Q: What is the target, and where does the binder sit?

A: It is ATP synthase subunit delta from a Spirochaetota bacterium, or possibly one domain of it. The binder, a nanobody, sits on a mostly helical surface that mixes hydrophobic and charged side chains.

Q: Here is the target sequence: MSGRLVVKRYVHALFDVAEEASVLDEVKGDIAILAKILAEAPQIRNYCLSPHNNRSEEKEFVETAFVPYLHEFTGRMILVFCENGRLAGIPLIPAAFSELLEIKGDTISAVLESAAELSPETIDEIVSRLEKHSGKKVRMEARILPKLLGGFRITRQNRILDLSVSGRIKKLRMLLKQG

And here is the starting nanobody: DVQLVESGGGLVQAGGSLRLSCAASGFPFLFVHMYWGRQAPGKGREWVSGILADGDTTAYASSVKGRFTISRDNAKNTLYLQMNNLKPEDTALYYCVKGLLFDLGGRRRKDLNIYWGQGTQVTVSS

This is the structural model for those sequences.
Amino acid sequence: MSGRLVVKRYVHALFDVAEEASVLDEVKGDIAILAKILAEAPQIRNYCLSPHNNRSEEKEFVETAFVPYLHEFTGRMILVFCENGRLAGIPLIPAAFSELLEIKGDTISAVLESAAELSPETIDEIVSRLEKHSGKKVRMEARILPKLLGGFRITRQNRILDLSVSGRIKKLRMLLKQG
Amino acid sequence: DVQLVESGGGLVQAGGSLRLSCAASGFPFLFVHMYWGRQAPGKGREWVSGILADGDTTAYASSVKGRFTISRDNAKNTLYLQMNNLKPEDTALYYCVKGLLFDLGGRRRKDLNIYWGQGTQVTVSS
């Protein structure tokens, strides 16, 4: 399993625990603190990336370099990284957390392109279906593209949603033609 | 302004000892975690040792553990590194590092740049 996938799994778990405990804002601040330490203290970043043979010394390092600045939950995750010999994953945490925040955001932006103008009622139905599918609010911008070979297409600005919605778009298009 | 002034370096024979000092000013030293780093010729910066503001919680790189002792005097705003049984591979520019500072009352805040001094040279001859 790649080190990046492992980091994403831990970060997802941290997010879930922090949200349940109502300390997500504190954990977001912790991620900023980690990023700042890693950017401003090359010796600390270099320690994380270097090979090590002693878990006890690695634990002492993180308990000095990272844990004292962090909320208990974030610090616990760092200690788990240490216990599992994944210190090199720590520099990956800020990017992984940012990706998770984009996925968990409340709003998805999408562009609806159609050969002819669609009624407001039709646009509202399309938005409602996408919201049910994603579980998030959808902000839709409608454009007319006269050379479009189909009736319409929907393009996401978030690539993850494009993959999950393509099959449902075909089904939704069929429903609109019937109604 | 934050200032960190290292001293105590020099030329020493292998097996010898040196004591480095870092005089700190421009920040509330009592509340700040401190570190020693070093940079050998042609190599990247290396973390050597750290000490929390409490003066009791310490950590060391494996290459120096048992030979080096970090300490601090919060009344004098001074960080120390006692280096015993020095080896040629300990030859480097040694510098102290100021960690991040939390605000009054210990609440998390992200002021708080990390600073390091210009360093003091330690050269260990065989």
């Amino acid at each position: 399993m790649s080190g990046r996938l492992v980091v994403k799994r831990y970060v997802h778990a941290l997010f879930d625990v922090a949200e349940e405990a109502s300390v997500l804002d504190e954990v977001k601040g912790d991620i900023a603190i980690l990023a700042k330490i890693l950017a401003e203290a090359p010796q600390i970043r270099n320690y994380c990336l270097s090979p090590h043979n002693n878990r006890s010394e690695e634990k002492e390092f993180v308990e000095t370099a990272f844990v004292p600045y962090l909320h208990e939950f974030t610090g616990r995750m760092i200690l788990v990284f240490c216990e599992n010999g994944r210190l090199a994953g720590i520099p990956l945490i800020p990017a992984a957390f940012s990706e998770l925040l984009e996925i968990k955001g409340d709003t998805i932006s999408a562009v609806l392109e159609s050969a002819a103008e669609l009624s407001p009622e039709t646009i509202d139905e399309i938005v409602s279906r996408l919201e049910k599918h994603s579980g998030k609010k959808v902000r839709m911008e409608a454009r007319i593209l006269p050379k479009l070979l189909g009736g319409f297409r929907i393009t996401r600005q978030n690539r993850i949603l494009d993959l999950s919605v393509s099959g449902r778009i075909k089904k939704l298009r069929m429903l609109l033609k019937q109604g | 302004d934050v200032q960190l002034v290292e001293s105590g370096g020099g030329l020493v024979q292998a097996g010898g000892s040196l004591r480095l000092s870092c005089a700190a000013s421009g920040f509330p030293f009592l509340f700040v975690h401190m570190y020693w780093g070093r940079q050998a010729p042609g190599k990247g910066r290396e973390w050597v040792s750290g000490i929390l503001a409490d003066g009791d919680t310490t950590a060391y790189a494996s290459s120096v553990k048992g030979r080096f002792t970090i300490s601090r005097d919060n009344a004098k705003n001074t960080l120390y590194l006692q280096m015993n049984n020095l080896k040629p591979e300990d030859t480097a520019l040694y510098y102290c590092v100021k960690g991040l500072l939390f605000d009054l009352g210990g609440r998390r805040r992200k002021d708080l740049n990390i600073y390091w001094g210009q360093g003091t040279q330690v050269t260990v001859s065989s």

How should I read the results?

A: Structures and binding changes alike are computed by a model that assesses predicted interfaces, and none is measured. Numbering is sequential along each chain and follows no antibody scheme. Each step is made on the current lead and compared with it.

Q: Step 1 is G50->D, in CDR2. What happens?

A: The binder's G50 only grazes target T64. With aspartate, the modelled interface deteriorates sharply. The variant has no reliable placement, so its contacts are unknown, but there may be little room here for a charged side chain.

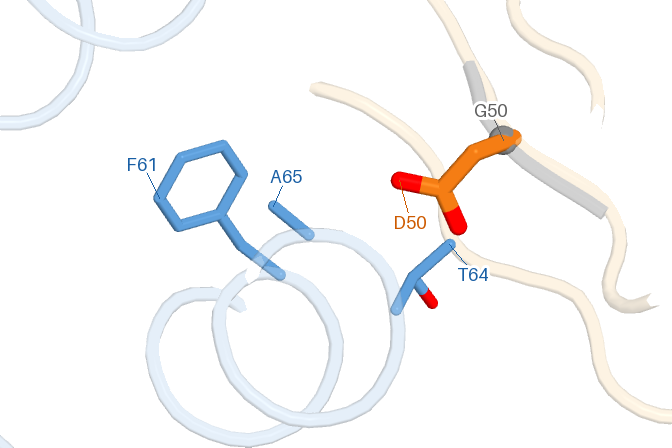
G50->D is overlaid on the earlier pose near target F61, T64 and A65, with the old side chain gray, the new one orange and target residues blue. In every panel, a dashed line is a polar contact in that particular model; the description keeps to bonds found in a majority of the models.

Q: What about I114->H, in CDR3?

A: I114 rests against target I37, E40 and A41, and its backbone hydrogen-bonds to E40. Predicted binding is greatly reduced, and no dependable pose emerges. A polar ring is probably a poor substitute for an aliphatic group beside I37 and A41.

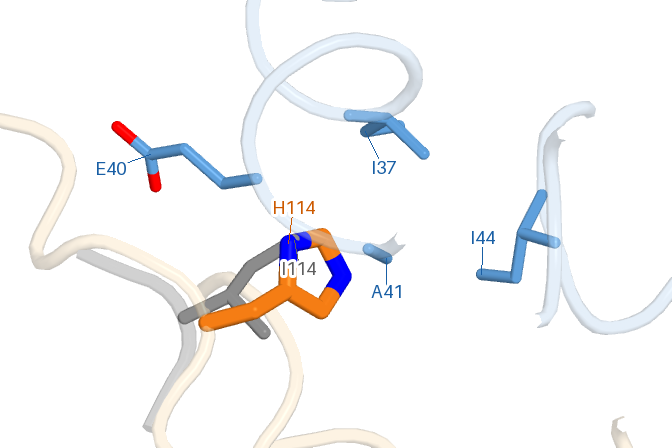
I114->H is overlaid on the earlier pose near target I37, E40, A41 and I44.

Q: And I114->G?

A: This removes the side chain that meets target I37, E40 and A41. The modelled interface deteriorates badly, leaving the pose uncertain. Glycine could still make the backbone hydrogen bond, so lost hydrophobic contact or added flexibility is the likelier cause.

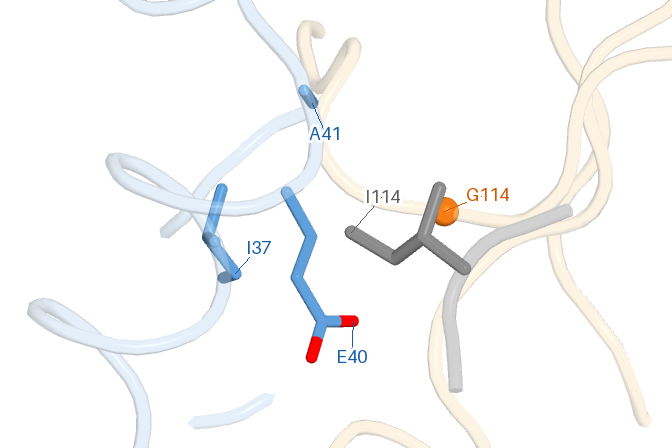
I114->G appears on the earlier pose beside target I37, E40 and A41.

Q: How does L52->T + N113->P fare?

A: L52, in CDR2, lies against target T64 and P68, while N113, in CDR3, hydrogen-bonds to target K36. Together the substitutions greatly reduce predicted binding, and the nanobody cannot be placed reliably. Threonine offers less nonpolar surface, while proline removes the amide side chain and constrains the loop. Either could be responsible.

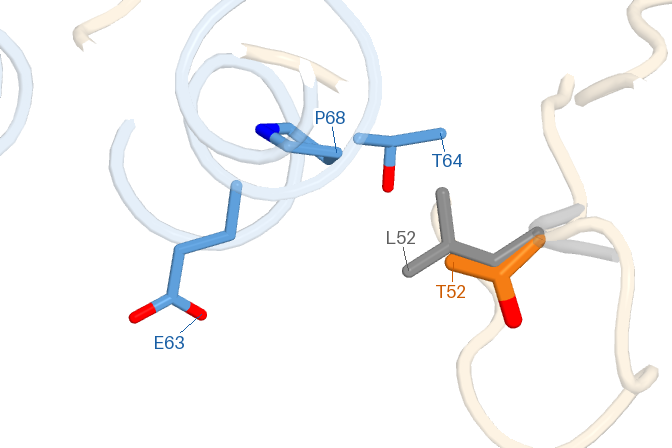
L52->T is superimposed on the earlier pose near target E63, T64 and P68.

Q: Step 5 is L100->I + I114->V. What do these residues touch?

A: Both are in CDR3. L100 meets target K36, I37 and Y69, with a hydrogen bond from its backbone to Y69, and I114 covers the adjoining patch around target I37. The modelled interface deteriorates severely, with no trustworthy pose. Both replacements remain aliphatic, which suggests that reach or branching matters at one or both positions.

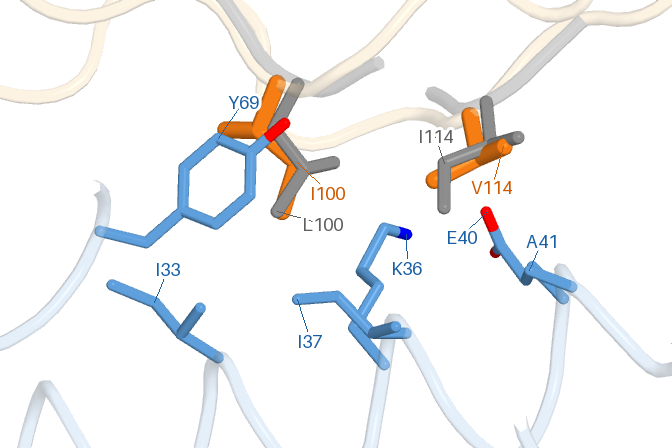
L100->I + I114->V is shown with target I33, K36, I37, E40, A41 and Y69.

Q: What does Y35->N + F102->L do?

A: Y35, in CDR1, touches target A65 and hydrogen-bonds to target Y69 and the T64 backbone. F102, in CDR3, leans on that same Y69. Predicted binding is much reduced, and the new contacts are unresolved. Asparagine may be too short to reach the tyrosine's partners, though this step cannot separate the two substitutions.

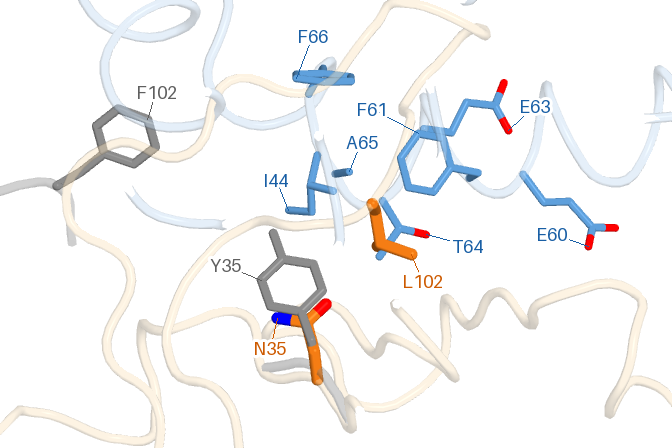
Y35->N + F102->L is overlaid on the earlier pose, with target residues including F61, T64 and A65.

Q: What happens with L100->Y?

A: The leucine sits among target K36, I37 and Y69. Replacing it makes the modelled interface deteriorate steeply. No convincing pose remains, perhaps because a long, rigid ring crowds a space that accommodates leucine.

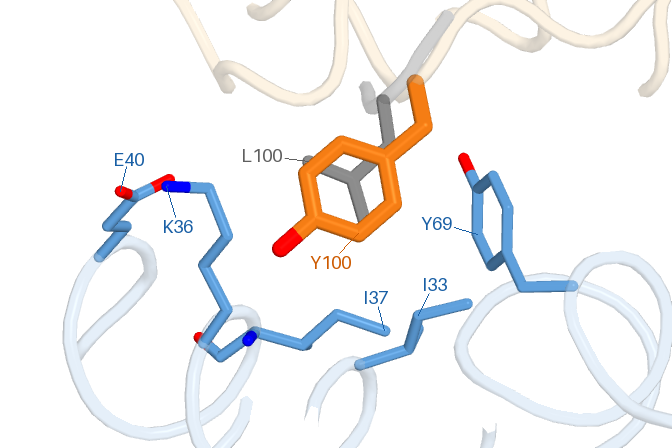
L100->Y is shown among target I33, K36, I37, E40 and Y69.

Q: And Y35->I + G50->E?

A: Both original residues face target T64, with Y35 also reaching A65 and Y69. There is a large reduction in predicted binding, and the placement is uncertain. Isoleucine cannot make the tyrosine's side-chain hydrogen bonds, and glutamate may pose the same problem as aspartate at binder position 50.

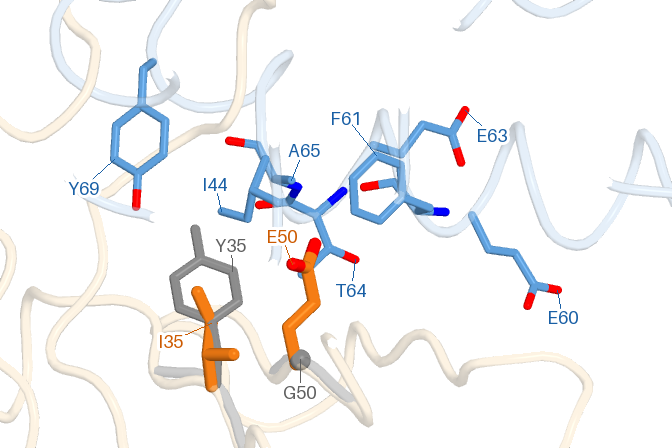
Y35->I + G50->E appears on the earlier pose near target E60, F61, T64, A65 and Y69.

Q: What does Y35->E do alone?

A: It replaces the ring that links target T64, A65 and Y69. The modelled interface deteriorates greatly, without a dependable pose. This points to Y35 itself as important, plausibly because its ring fills space while positioning a hydrogen-bond donor, which charged glutamate lacks. The starting design is still the current lead.

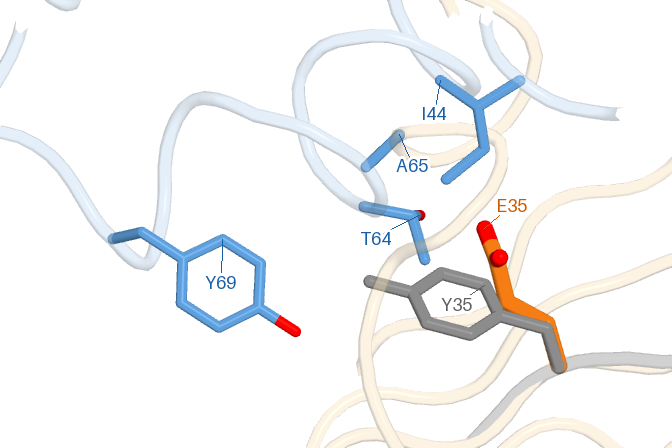
Y35->E is overlaid on the earlier pose beside target I44, T64, A65 and Y69.

Q: Step 10 is R108->Q + R109->P, in CDR3. What changes?

A: R108 forms a salt bridge with target D30, touches I33 and hydrogen-bonds to the Y69 backbone. R109 has no persistent target contact. Predicted binding is improved, and both substitutions enter the current lead.

Neither new residue holds a steady contact with the target. Instead, binder R107 takes over the links to D30 and the Y69 backbone, and binder S62 gains a backbone hydrogen bond to target E57. Binder K65 loses its contact with E57, and L100 its contact with target K36. The loop may be settling into a more suitable shape, but the credit belongs to the pair.

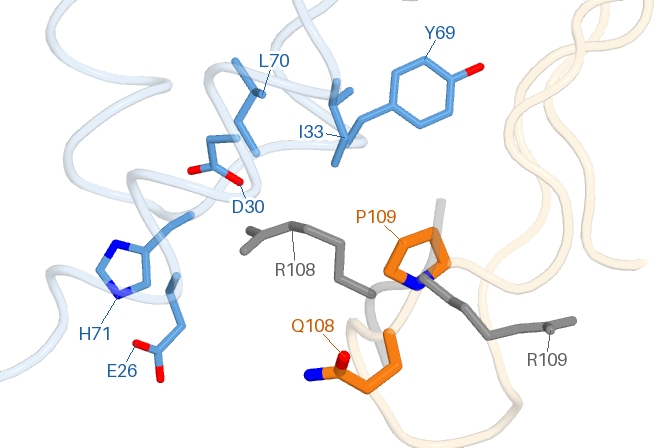
R108->Q + R109->P is shown near target D30, I33, Y69, L70 and H71.

Q: What follows from R107->P?

A: In the current lead, R107 pairs with target D30, hydrogen-bonds to the backbones of Y69 and L70, and touches L70. With proline, predicted binding is sharply reduced, and the binder has no reliable placement. The cause could be the lost arginine contacts or a backbone restriction that this part of the loop cannot accept.

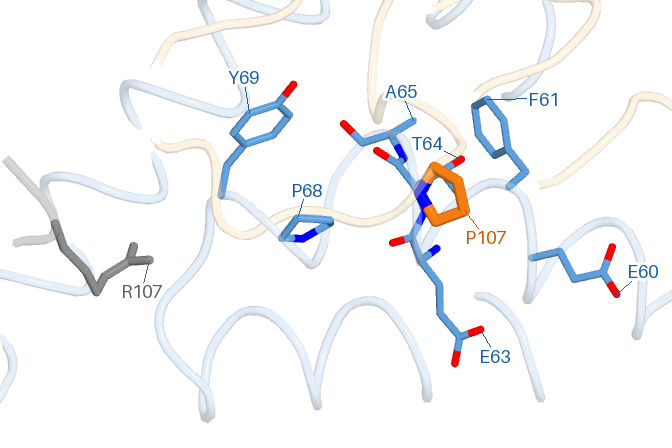
R107->P is superimposed on the earlier pose, with target residues including T64, P68 and Y69.

Q: How does F102->L fare by itself?

A: F102 now contacts target I33 and Y69. The modelled interface improves, so L102 joins Q108 and P109 in the current lead.

Leucine keeps both contacts, and binder L100 regains target K36. Meanwhile, binder R107 loses its salt bridge and its hydrogen bonds to the target backbone, so those appear dispensable here. A smaller hydrophobic side chain may let the loop sit more comfortably. The result also casts suspicion on Y35->N in step 6, although the loop sequence differs there.

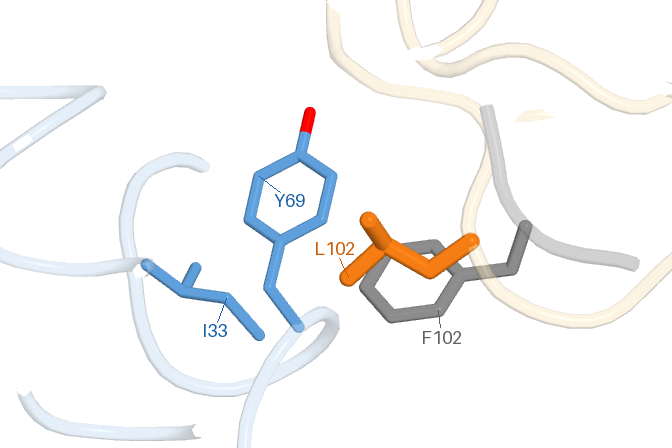
F102->L is shown beside target I33 and Y69.

Q: What about Q108->R?

A: Q108 has no lasting contact with the target. Restoring arginine leaves predicted binding essentially unchanged, and the current lead keeps glutamine.

R108 recovers its links to target D30 and the Y69 backbone. Binder P109 now touches target I33 and Y69, and the L100 backbone hydrogen-bonds to Y69. However, binder L100 and N113 lose target K36, and L102 loses I33, so gains and losses may cancel. This hints that proline matters more than glutamine in step 10, though R109->P is not tested alone.

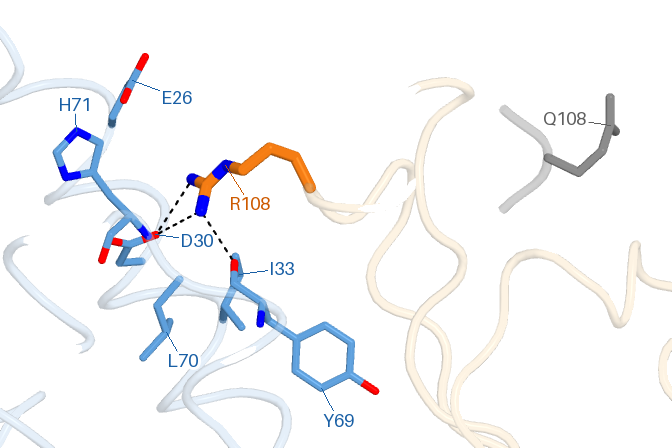
Q108->R is shown with the old binder laid onto the new pose, near target D30, I33 and Y69.

Q: Step 14 is Y35->V + A59->Y. What is the result?

A: Y35 lies against target T64 and A65 and hydrogen-bonds to Y69 and the T64 backbone. A59, in CDR2, meets target E60 and T64. The modelled interface deteriorates heavily, and the pose is unresolved. Losing the tyrosine at 35 could be enough to explain this, so any crowding from the larger residue at 59 remains conjecture.

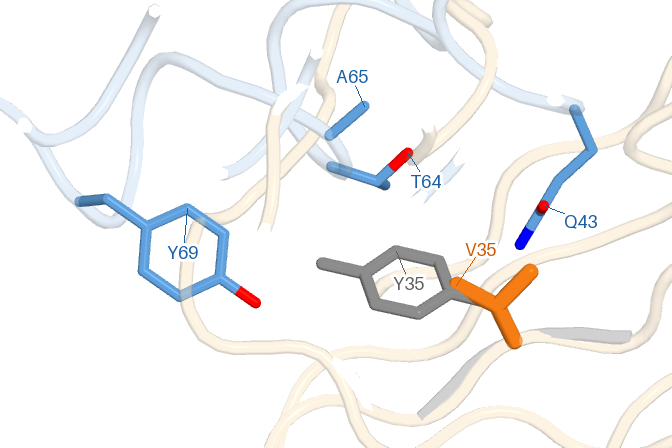
Y35->V is overlaid on the earlier pose near target Q43, T64, A65 and Y69.

Q: What does L102->W do?

A: L102 nestles against target I33 and Y69. Predicted binding is greatly reduced. Tryptophan still touches both, so the contacts alone do not explain the drop. Its bulk may strain the loop, which would fit leucine also outperforming phenylalanine.

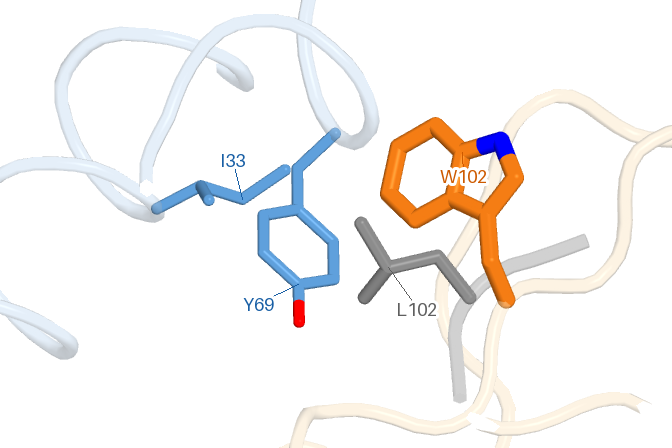
L102->W is shown beside target I33 and Y69.

Q: And L102->Q?

A: This puts a polar residue in place of the leucine against target I33 and Y69. The modelled interface deteriorates by a wide margin. Glutamine keeps Y69 but loses I33, while binder L100 gains a backbone hydrogen bond to Y69 and R107 meets target H71. Taken together, the variants suggest that position 102 needs both moderate size and nonpolar character.

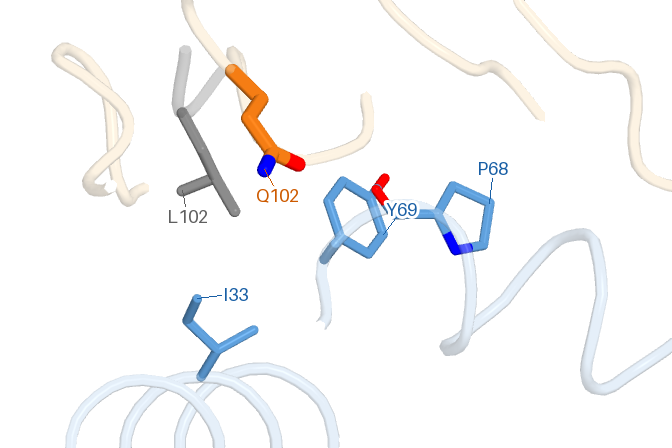
L102->Q is shown with target I33, P68 and Y69.

Q: What happens with L100->D + I114->W?

A: L100 touches target K36, I37 and Y69, and I114 meets I37, E40 and A41. The pair severely reduces predicted binding and gives no reliable pose. Aspartate puts charge on a largely hydrophobic patch and tryptophan adds considerable bulk, so either may disrupt the fit around I37.

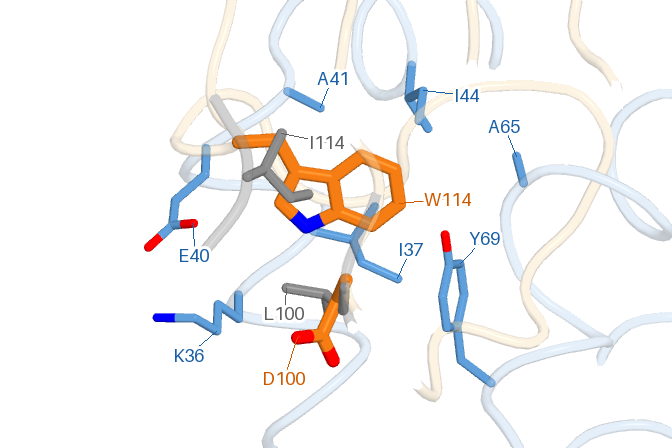
L100->D + I114->W appears on the earlier pose near target K36, I37, E40, A41 and Y69.

Q: Which design is best overall?

A: It is the one from step 12, carrying F102->L + R108->Q + R109->P. Its predicted binding is greatly improved over the start, with moderate confidence in the modelled interface.

Its sequence is: DVQLVESGGGLVQAGGSLRLSCAASGFPFLFVHMYWGRQAPGKGREWVSGILADGDTTAYASSVKGRFTISRDNAKNTLYLQMNNLKPEDTALYYCVKGLLLDLGGRQPKDLNIYWGQGTQVTVSS

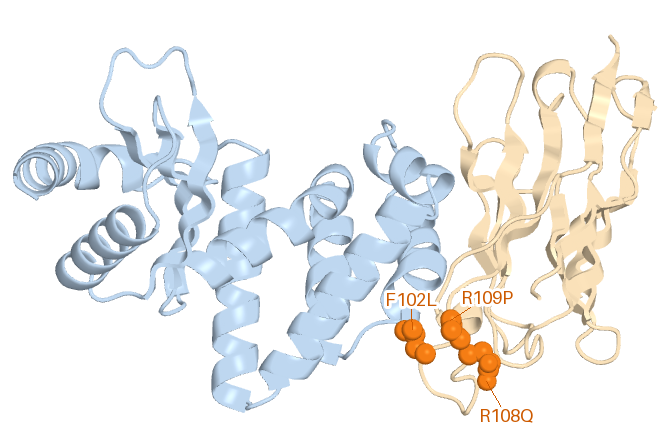
The whole final complex shows the target in pale blue and the binder in pale orange, with side chains that differ from the start as orange spheres.

Q: What does this target want from a binder?

A: The predictions favor aliphatic CDR3 side chains of particular shapes, namely L100, L102 and I114, over target I33, I37, A41 and Y69. They also favor tyrosine at binder position 35, hydrogen-bonding to target Y69 and the T64 backbone. Loop shape seems to count as well, with P109 suiting either glutamine or arginine at 108.

Other binder contacts persist without being tested. H33 meets target P68 and Y69. In the framework, R45 meets target Q43 and N46, W47 covers Q43, Y47 and F61, K65 forms a salt bridge with E60, and W116 rests on E40 and P42.

The predictions argue against replacing binder Y35, and against aspartate at 50, tyrosine at 100, bulky or polar residues at 102, proline at 107, and histidine or glycine at 114. Evidence for keeping L52, A59 and N113 is weaker, since they change only alongside other residues. On this surface, the predictions appear to favor a close hydrophobic fit over an extra salt bridge to target D30.